# Substitutions in a minibinder against a SnoaL-like domain protein

A helical glutamate, met by both aromatic and positively charged binder side chains, marks this site on the target, the SnoaL-like domain protein of Rosistilla oblonga.

Target sequence: MSQFSDSPLLQKTREFVERVVNKGEFVEVMQDYFDDNEYVQIEGDGRTLNSKQEIIDFEVDALKSVTKYHGGTIGAIGVAQDDGNGNGVTMAEYSFSYDTTDGKTVVLEETQIAKWKNGKMVYNRYYFNPNA

Starting binder, 79 residues: MSAAEAIEEAEGFDPDDPESLVDAAHILAKFYYNKGDAGFDEEDREAFIELLREMIEHLEEFGLDGPAEQAARLLARVQ

That glutamate is Glu28, close to target Gln31 and Asp32. The site also includes the helical stretch from Lys52 to Lys64 and the loop and strand after it, all faced by binder helices 2 and 4. Structures and outcomes alike are computed, not measured.

Each trial alters the template, meaning the best design so far. Substituted residues always belong to the binder.

## Valine in place of Arg77

Hypothetically, would valine here make binding worse or better?

Result: Worse, by prediction. On helix 4, arginine lies against target Glu28, hydrogen-bonds to Gln31 and forms a salt bridge with Asp32. Valine only grazes Glu28. Those lost interactions probably outweigh any relief of repulsion from nearby target Arg19.

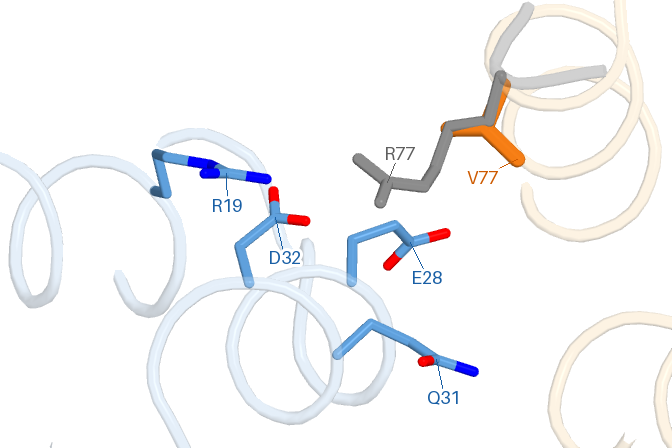
Valine (orange) in place of Arg77 (gray), with target Arg19, Glu28, Gln31 and Asp32 (blue). Dashes in these pictures mark polar contacts in a single prediction; some don't hold up in repeat predictions, and the text doesn't count them.

## Phenylalanine in place of Gly66

Does phenylalanine here make the binder–target association less stable?

Result: No, the modelled association becomes far more stable, and this design becomes the template. Glycine, on helix 4, offers a backbone hydrogen bond to target Thr67. Phenylalanine instead rests against Leu63, Val66 and Thr67, plausibly covering nonpolar surface that glycine cannot. Binder Gln70 meanwhile loses its hold on target Leu63.

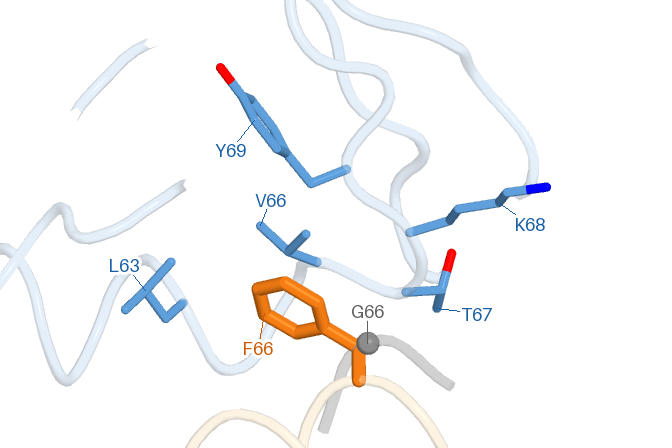
Phenylalanine in place of Gly66, with target Leu63, Val66, Thr67, Lys68 and Tyr69.

## Phenylalanine in place of Arg73

What's the binding verdict on phenylalanine at this helix 4 position?

Result: Indifferent, with no real change predicted, so arginine stays. A salt bridge to target Glu28 and a hydrogen bond to the Gly24 backbone give way to packing against Gly24, Glu25 and Glu28. The exchange appears roughly even.

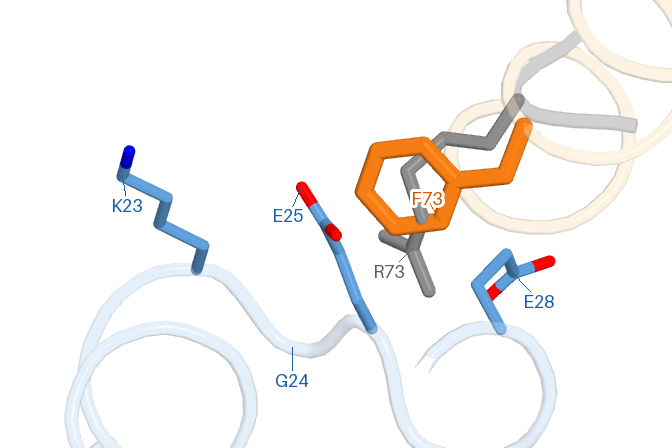
Phenylalanine in place of Arg73, with target Gly24, Glu25 and Glu28.

## Glycine in place of Arg77

Would glycine here make the design worse or better at binding?

Result: Worse, as modelled. Glycine keeps no lasting contact with the target, giving up arginine's interactions with Glu28, Gln31 and Asp32. Its flexibility may also loosen the helix.

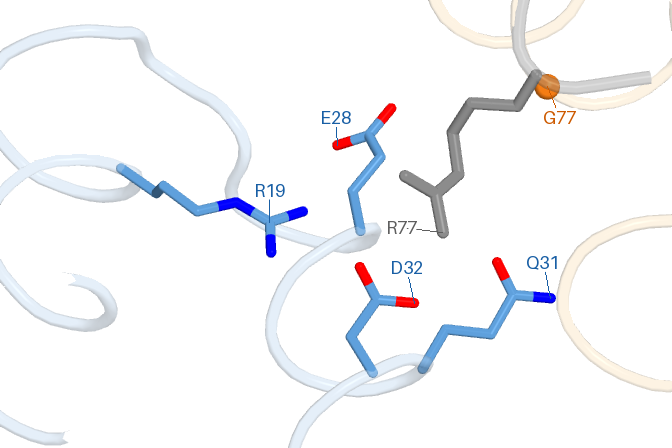
Glycine in place of Arg77, with target Arg19, Glu28, Gln31 and Asp32.

## Isoleucine in place of Tyr33

Does isoleucine at this helix 2 position destabilize the association?

Result: Yes, the association is predicted to be less stable. Tyrosine nestles among target Val27, Glu28, Gln31 and Ile56. Isoleucine keeps most of these neighbours but trades Glu28 for Met30. A flat ring may fit this surface better than a short, branched chain.

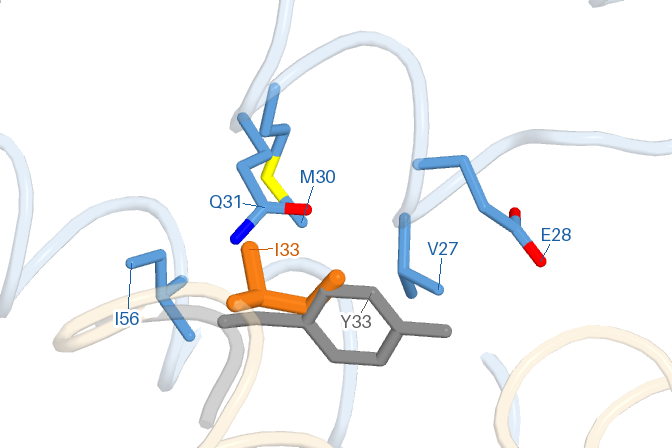
Isoleucine in place of Tyr33, with target Val27, Glu28, Met30, Gln31 and Ile56.

## Tryptophan in place of Arg77

What's the verdict on tryptophan here?

Result: Unfavorable, with far weaker predicted binding. The ring lies against target Glu28 and Gln31, but the Gln31 hydrogen bond and Asp32 salt bridge disappear. Bulk seems no replacement for charge, although the contacts do not explain why the penalty is so large.

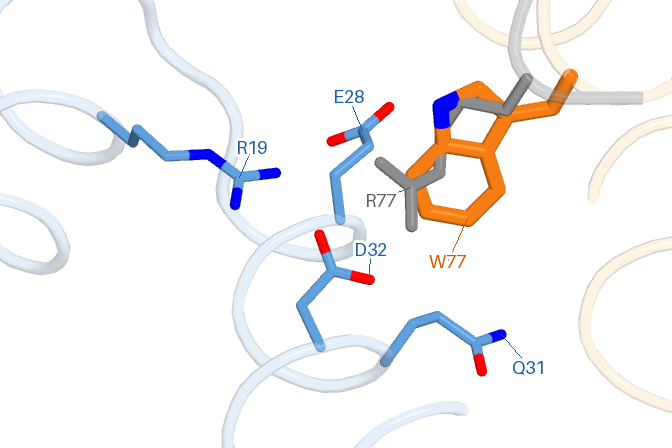
Tryptophan in place of Arg77, with target Arg19, Glu28, Gln31 and Asp32.

## Methionine in place of Arg77

Hypothetically, would methionine here worsen binding or improve it?

Result: Computed binding worsens, and arginine remains. Methionine is also long and flexible, and it preserves the packing against target Glu28, but not the bonds to Gln31 and Asp32. This suggests that arginine's charged tip is what matters.

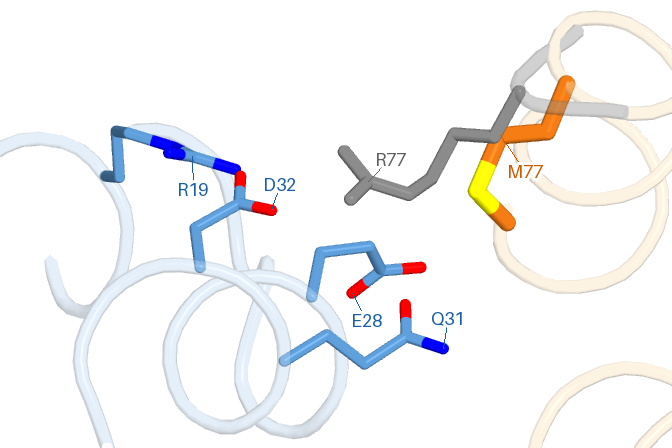
Methionine in place of Arg77, with target Arg19, Glu28, Gln31 and Asp32.

## Alanine in place of Tyr32

Does alanine at this helix 2 position make the complex less stable?

Result: Yes, predicted stability falls. Tyrosine leans on target Gln31 and makes a backbone hydrogen bond to it, whereas alanine hardly reaches it. Alanine has the same backbone atoms, so the ring may help hold them in position.

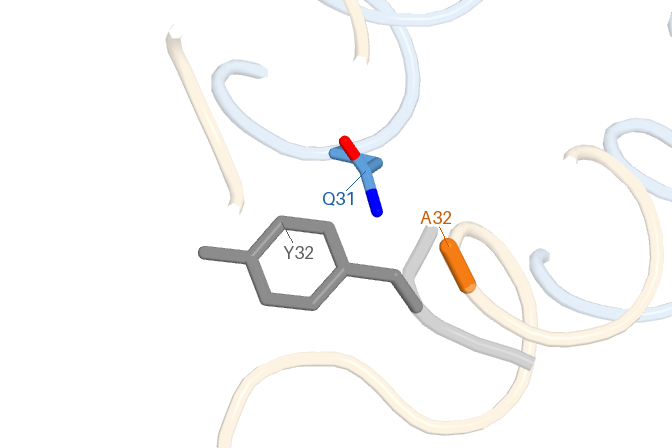
Alanine in place of Tyr32, with target Gln31.

## Glutamine in place of Pro67

What's the binding verdict on glutamine at this helix 4 position?

Result: Favorable, with stronger predicted binding, and glutamine joins the template. Proline has no persistent target contact, while glutamine hydrogen-bonds to the backbone of target Leu63 and Val66. Binder Phe66 also gains target Tyr69, and binder Val22 regains target Lys64. The new bonds need not be the cause, since removing a rigid proline may itself let the helix settle better.

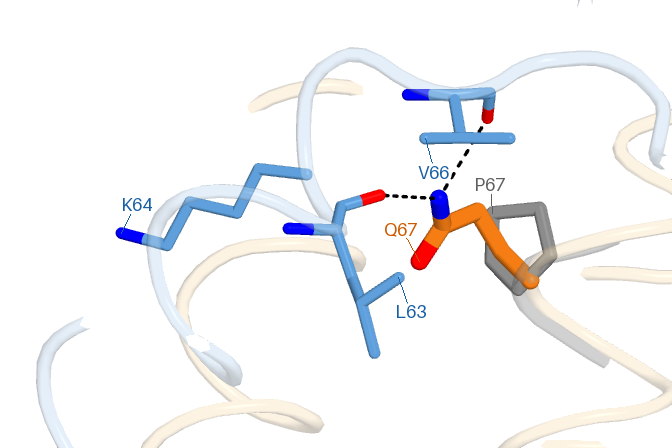
Glutamine in place of Pro67, with target Leu63, Lys64 and Val66.

## Alanine in place of His26

Would alanine at this helix 2 position make binding worse or better?

Result: Better, by prediction, and alanine is carried forward. Histidine touches target Val60 and Lys64 and hydrogen-bonds to the Val60 backbone. Alanine retains only Lys64, so the contacts do not explain the gain. Perhaps burying a bulky, polar ring costs more than it returns.

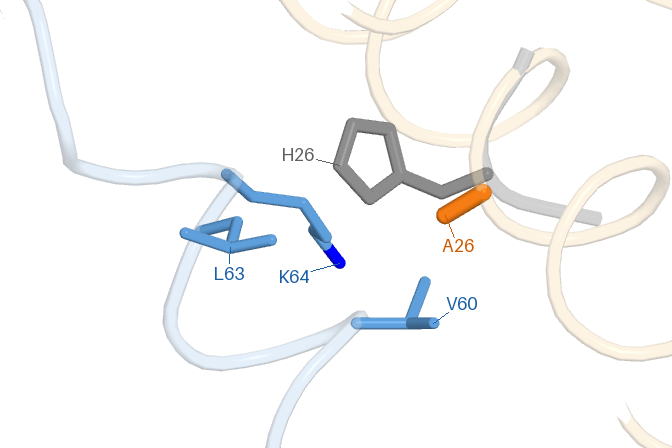
Alanine in place of His26, with target Val60, Leu63 and Lys64.

## Valine in place of Phe66

Does valine here make the association less stable?

Result: No, computed stability is about the same, and phenylalanine stays. In the template, the ring touches target Phe26, Leu63, Val66, Thr67 and Tyr69. Valine meets target Val66, Thr67 and Lys68, suggesting that covering Val66 and Thr67 is enough.

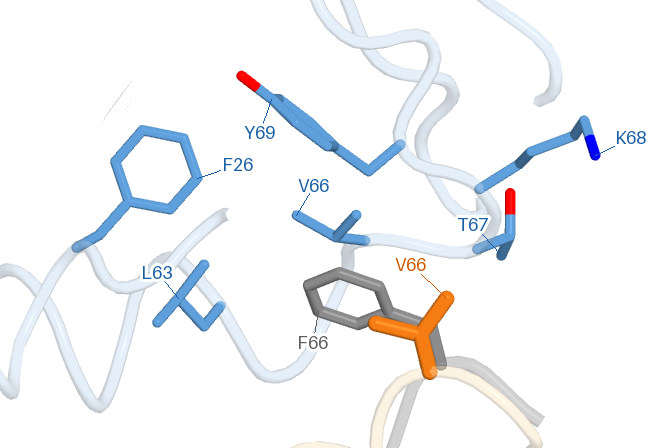
Valine in place of Phe66, with target Phe26, Leu63 and Val66 through Tyr69.

## Phenylalanine in place of Tyr32

What's the verdict on phenylalanine here?

Result: Indifferent, with no real change expected, so tyrosine remains. Both make the backbone hydrogen bond to target Gln31. Together with the alanine trial, this implies that the ring is useful and its hydroxyl dispensable.

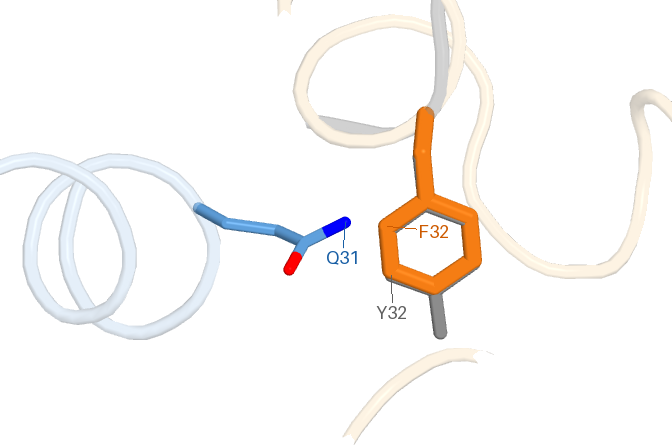
Phenylalanine in place of Tyr32, with target Gln31.

## Histidine in place of Phe66

Hypothetically, would histidine here make binding worse or better?

Result: Neither, as modelled, and the template stands. Histidine gives up target Phe26, Leu63 and Tyr69 but, like valine, still covers target Val66 and Thr67. That shared patch again looks like the important one.

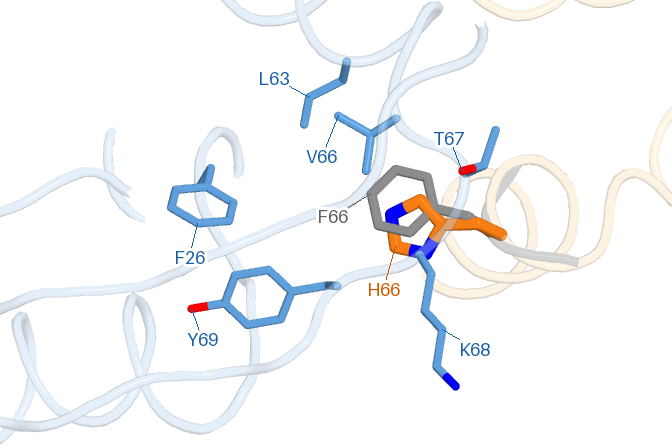
Histidine in place of Phe66, with target Phe26, Leu63 and Val66 through Tyr69.

## Leucine in place of Gln67

Does leucine here destabilize the complex?

Result: No, predicted stability is similar, and glutamine stays. Leucine loses the hydrogen bonds to the target backbone and merely brushes Leu63, Lys64 and Val66. The earlier gain therefore probably owes more to removing proline than to those bonds.

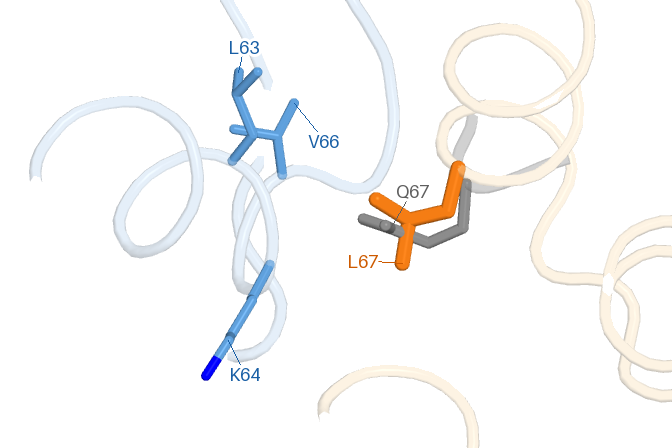
Leucine in place of Gln67, with target Leu63, Lys64 and Val66.

## Leucine in place of Asn34

What's the binding verdict on leucine at this helix 2 position?

Result: Indifferent, by prediction, so asparagine is kept. It sits against target Gln53 and Ile56 and hydrogen-bonds to Asp57, while leucine retains only Gln53. That bond may be worth little because water competes for it.

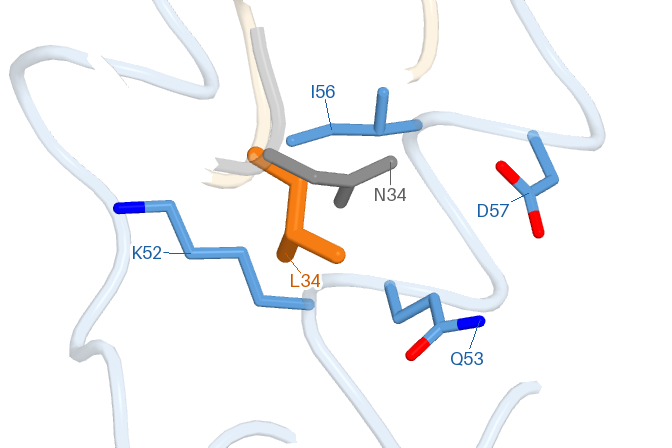
Leucine in place of Asn34, with target Gln53, Ile56 and Asp57.

## Threonine in place of Lys30

Would threonine at this helix 2 position worsen binding or improve it?

Result: Neither is predicted, and lysine remains. Lysine runs along target Asp57 and Val60 and forms a salt bridge with Asp61. Threonine only skims Asp57 and Val60, so this bridge apparently adds little overall.

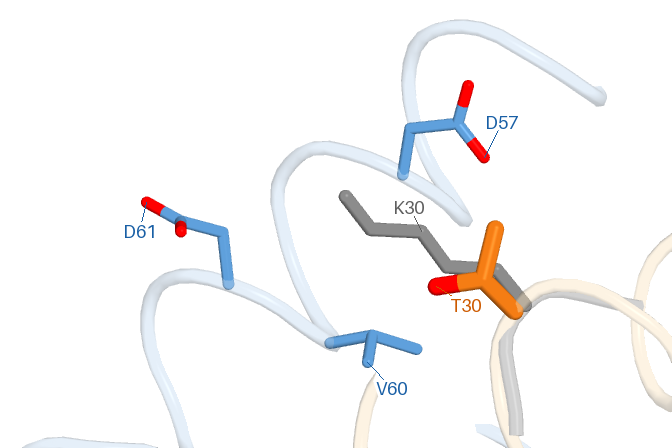
Threonine in place of Lys30, with target Asp57, Val60 and Asp61.

## Phenylalanine in place of Tyr33

Does phenylalanine here make the association less stable?

Result: No, modelled stability is about the same, and tyrosine stays. Both rings contact target Val27, Glu28, Gln31 and Ile56. Given the loss with isoleucine, aromatic shape seems to matter more than the hydroxyl.

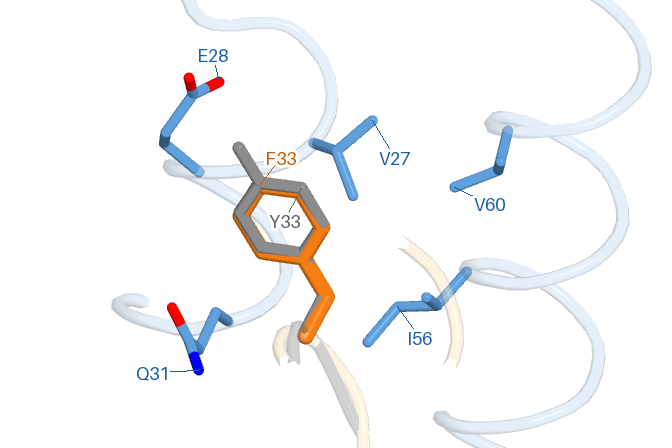
Phenylalanine in place of Tyr33, with target Val27, Glu28, Gln31 and Ile56.

## Isoleucine in place of Val22

What's the verdict on isoleucine at this helix 2 position?

Result: Indifferent, with no real change in predicted binding, so valine is kept. Either side chain rests on target Lys64, and the extra carbon finds no new partner.

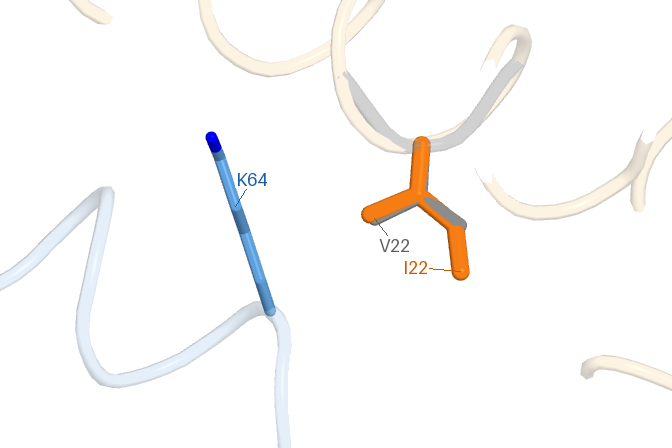
Isoleucine in place of Val22, with target Lys64.

## What this target wants from a binder

The best design carries phenylalanine in place of Gly66, glutamine in place of Pro67 and alanine in place of His26. It is predicted to bind far better than the starting design, and its interface is modelled with confidence.

Final sequence: MSAAEAIEEAEGFDPDDPESLVDAAAILAKFYYNKGDAGFDEEDREAFIELLREMIEHLEEFGLDFQAEQAARLLARVQ

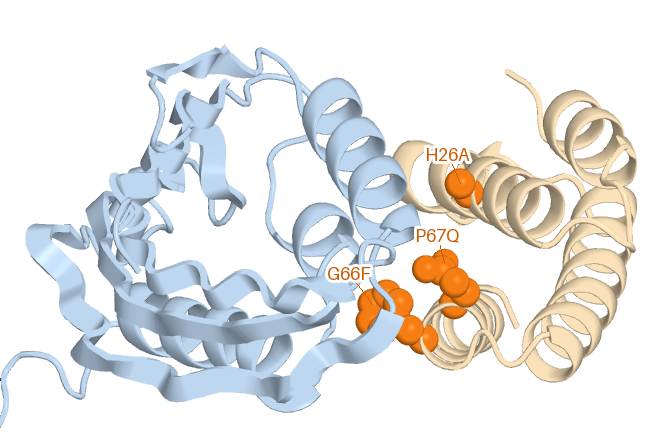
The final complex, with the target pale blue, the binder pale orange and the substituted side chains as orange spheres.

On binder helix 4, the predictions favor arginine at 77, reaching target Glu28, Gln31 and Asp32. They also favor a side chain at 66 that covers target Val66 and Thr67, where phenylalanine, valine and histidine serve about equally, and glutamine or leucine at 67. On helix 2, they favor small alanine at 26 and aromatic rings at 32 and 33, the former beside target Gln31 and the latter reaching Val27 and Ile56. Binder positions 22, 30, 34 and 73 each tolerate the one alternative tried.

The predictions argue against glycine at binder position 66, proline at 67, histidine at 26, alanine at 32 and isoleucine at 33. They also disfavor every uncharged replacement tried for Arg77, tryptophan most of all.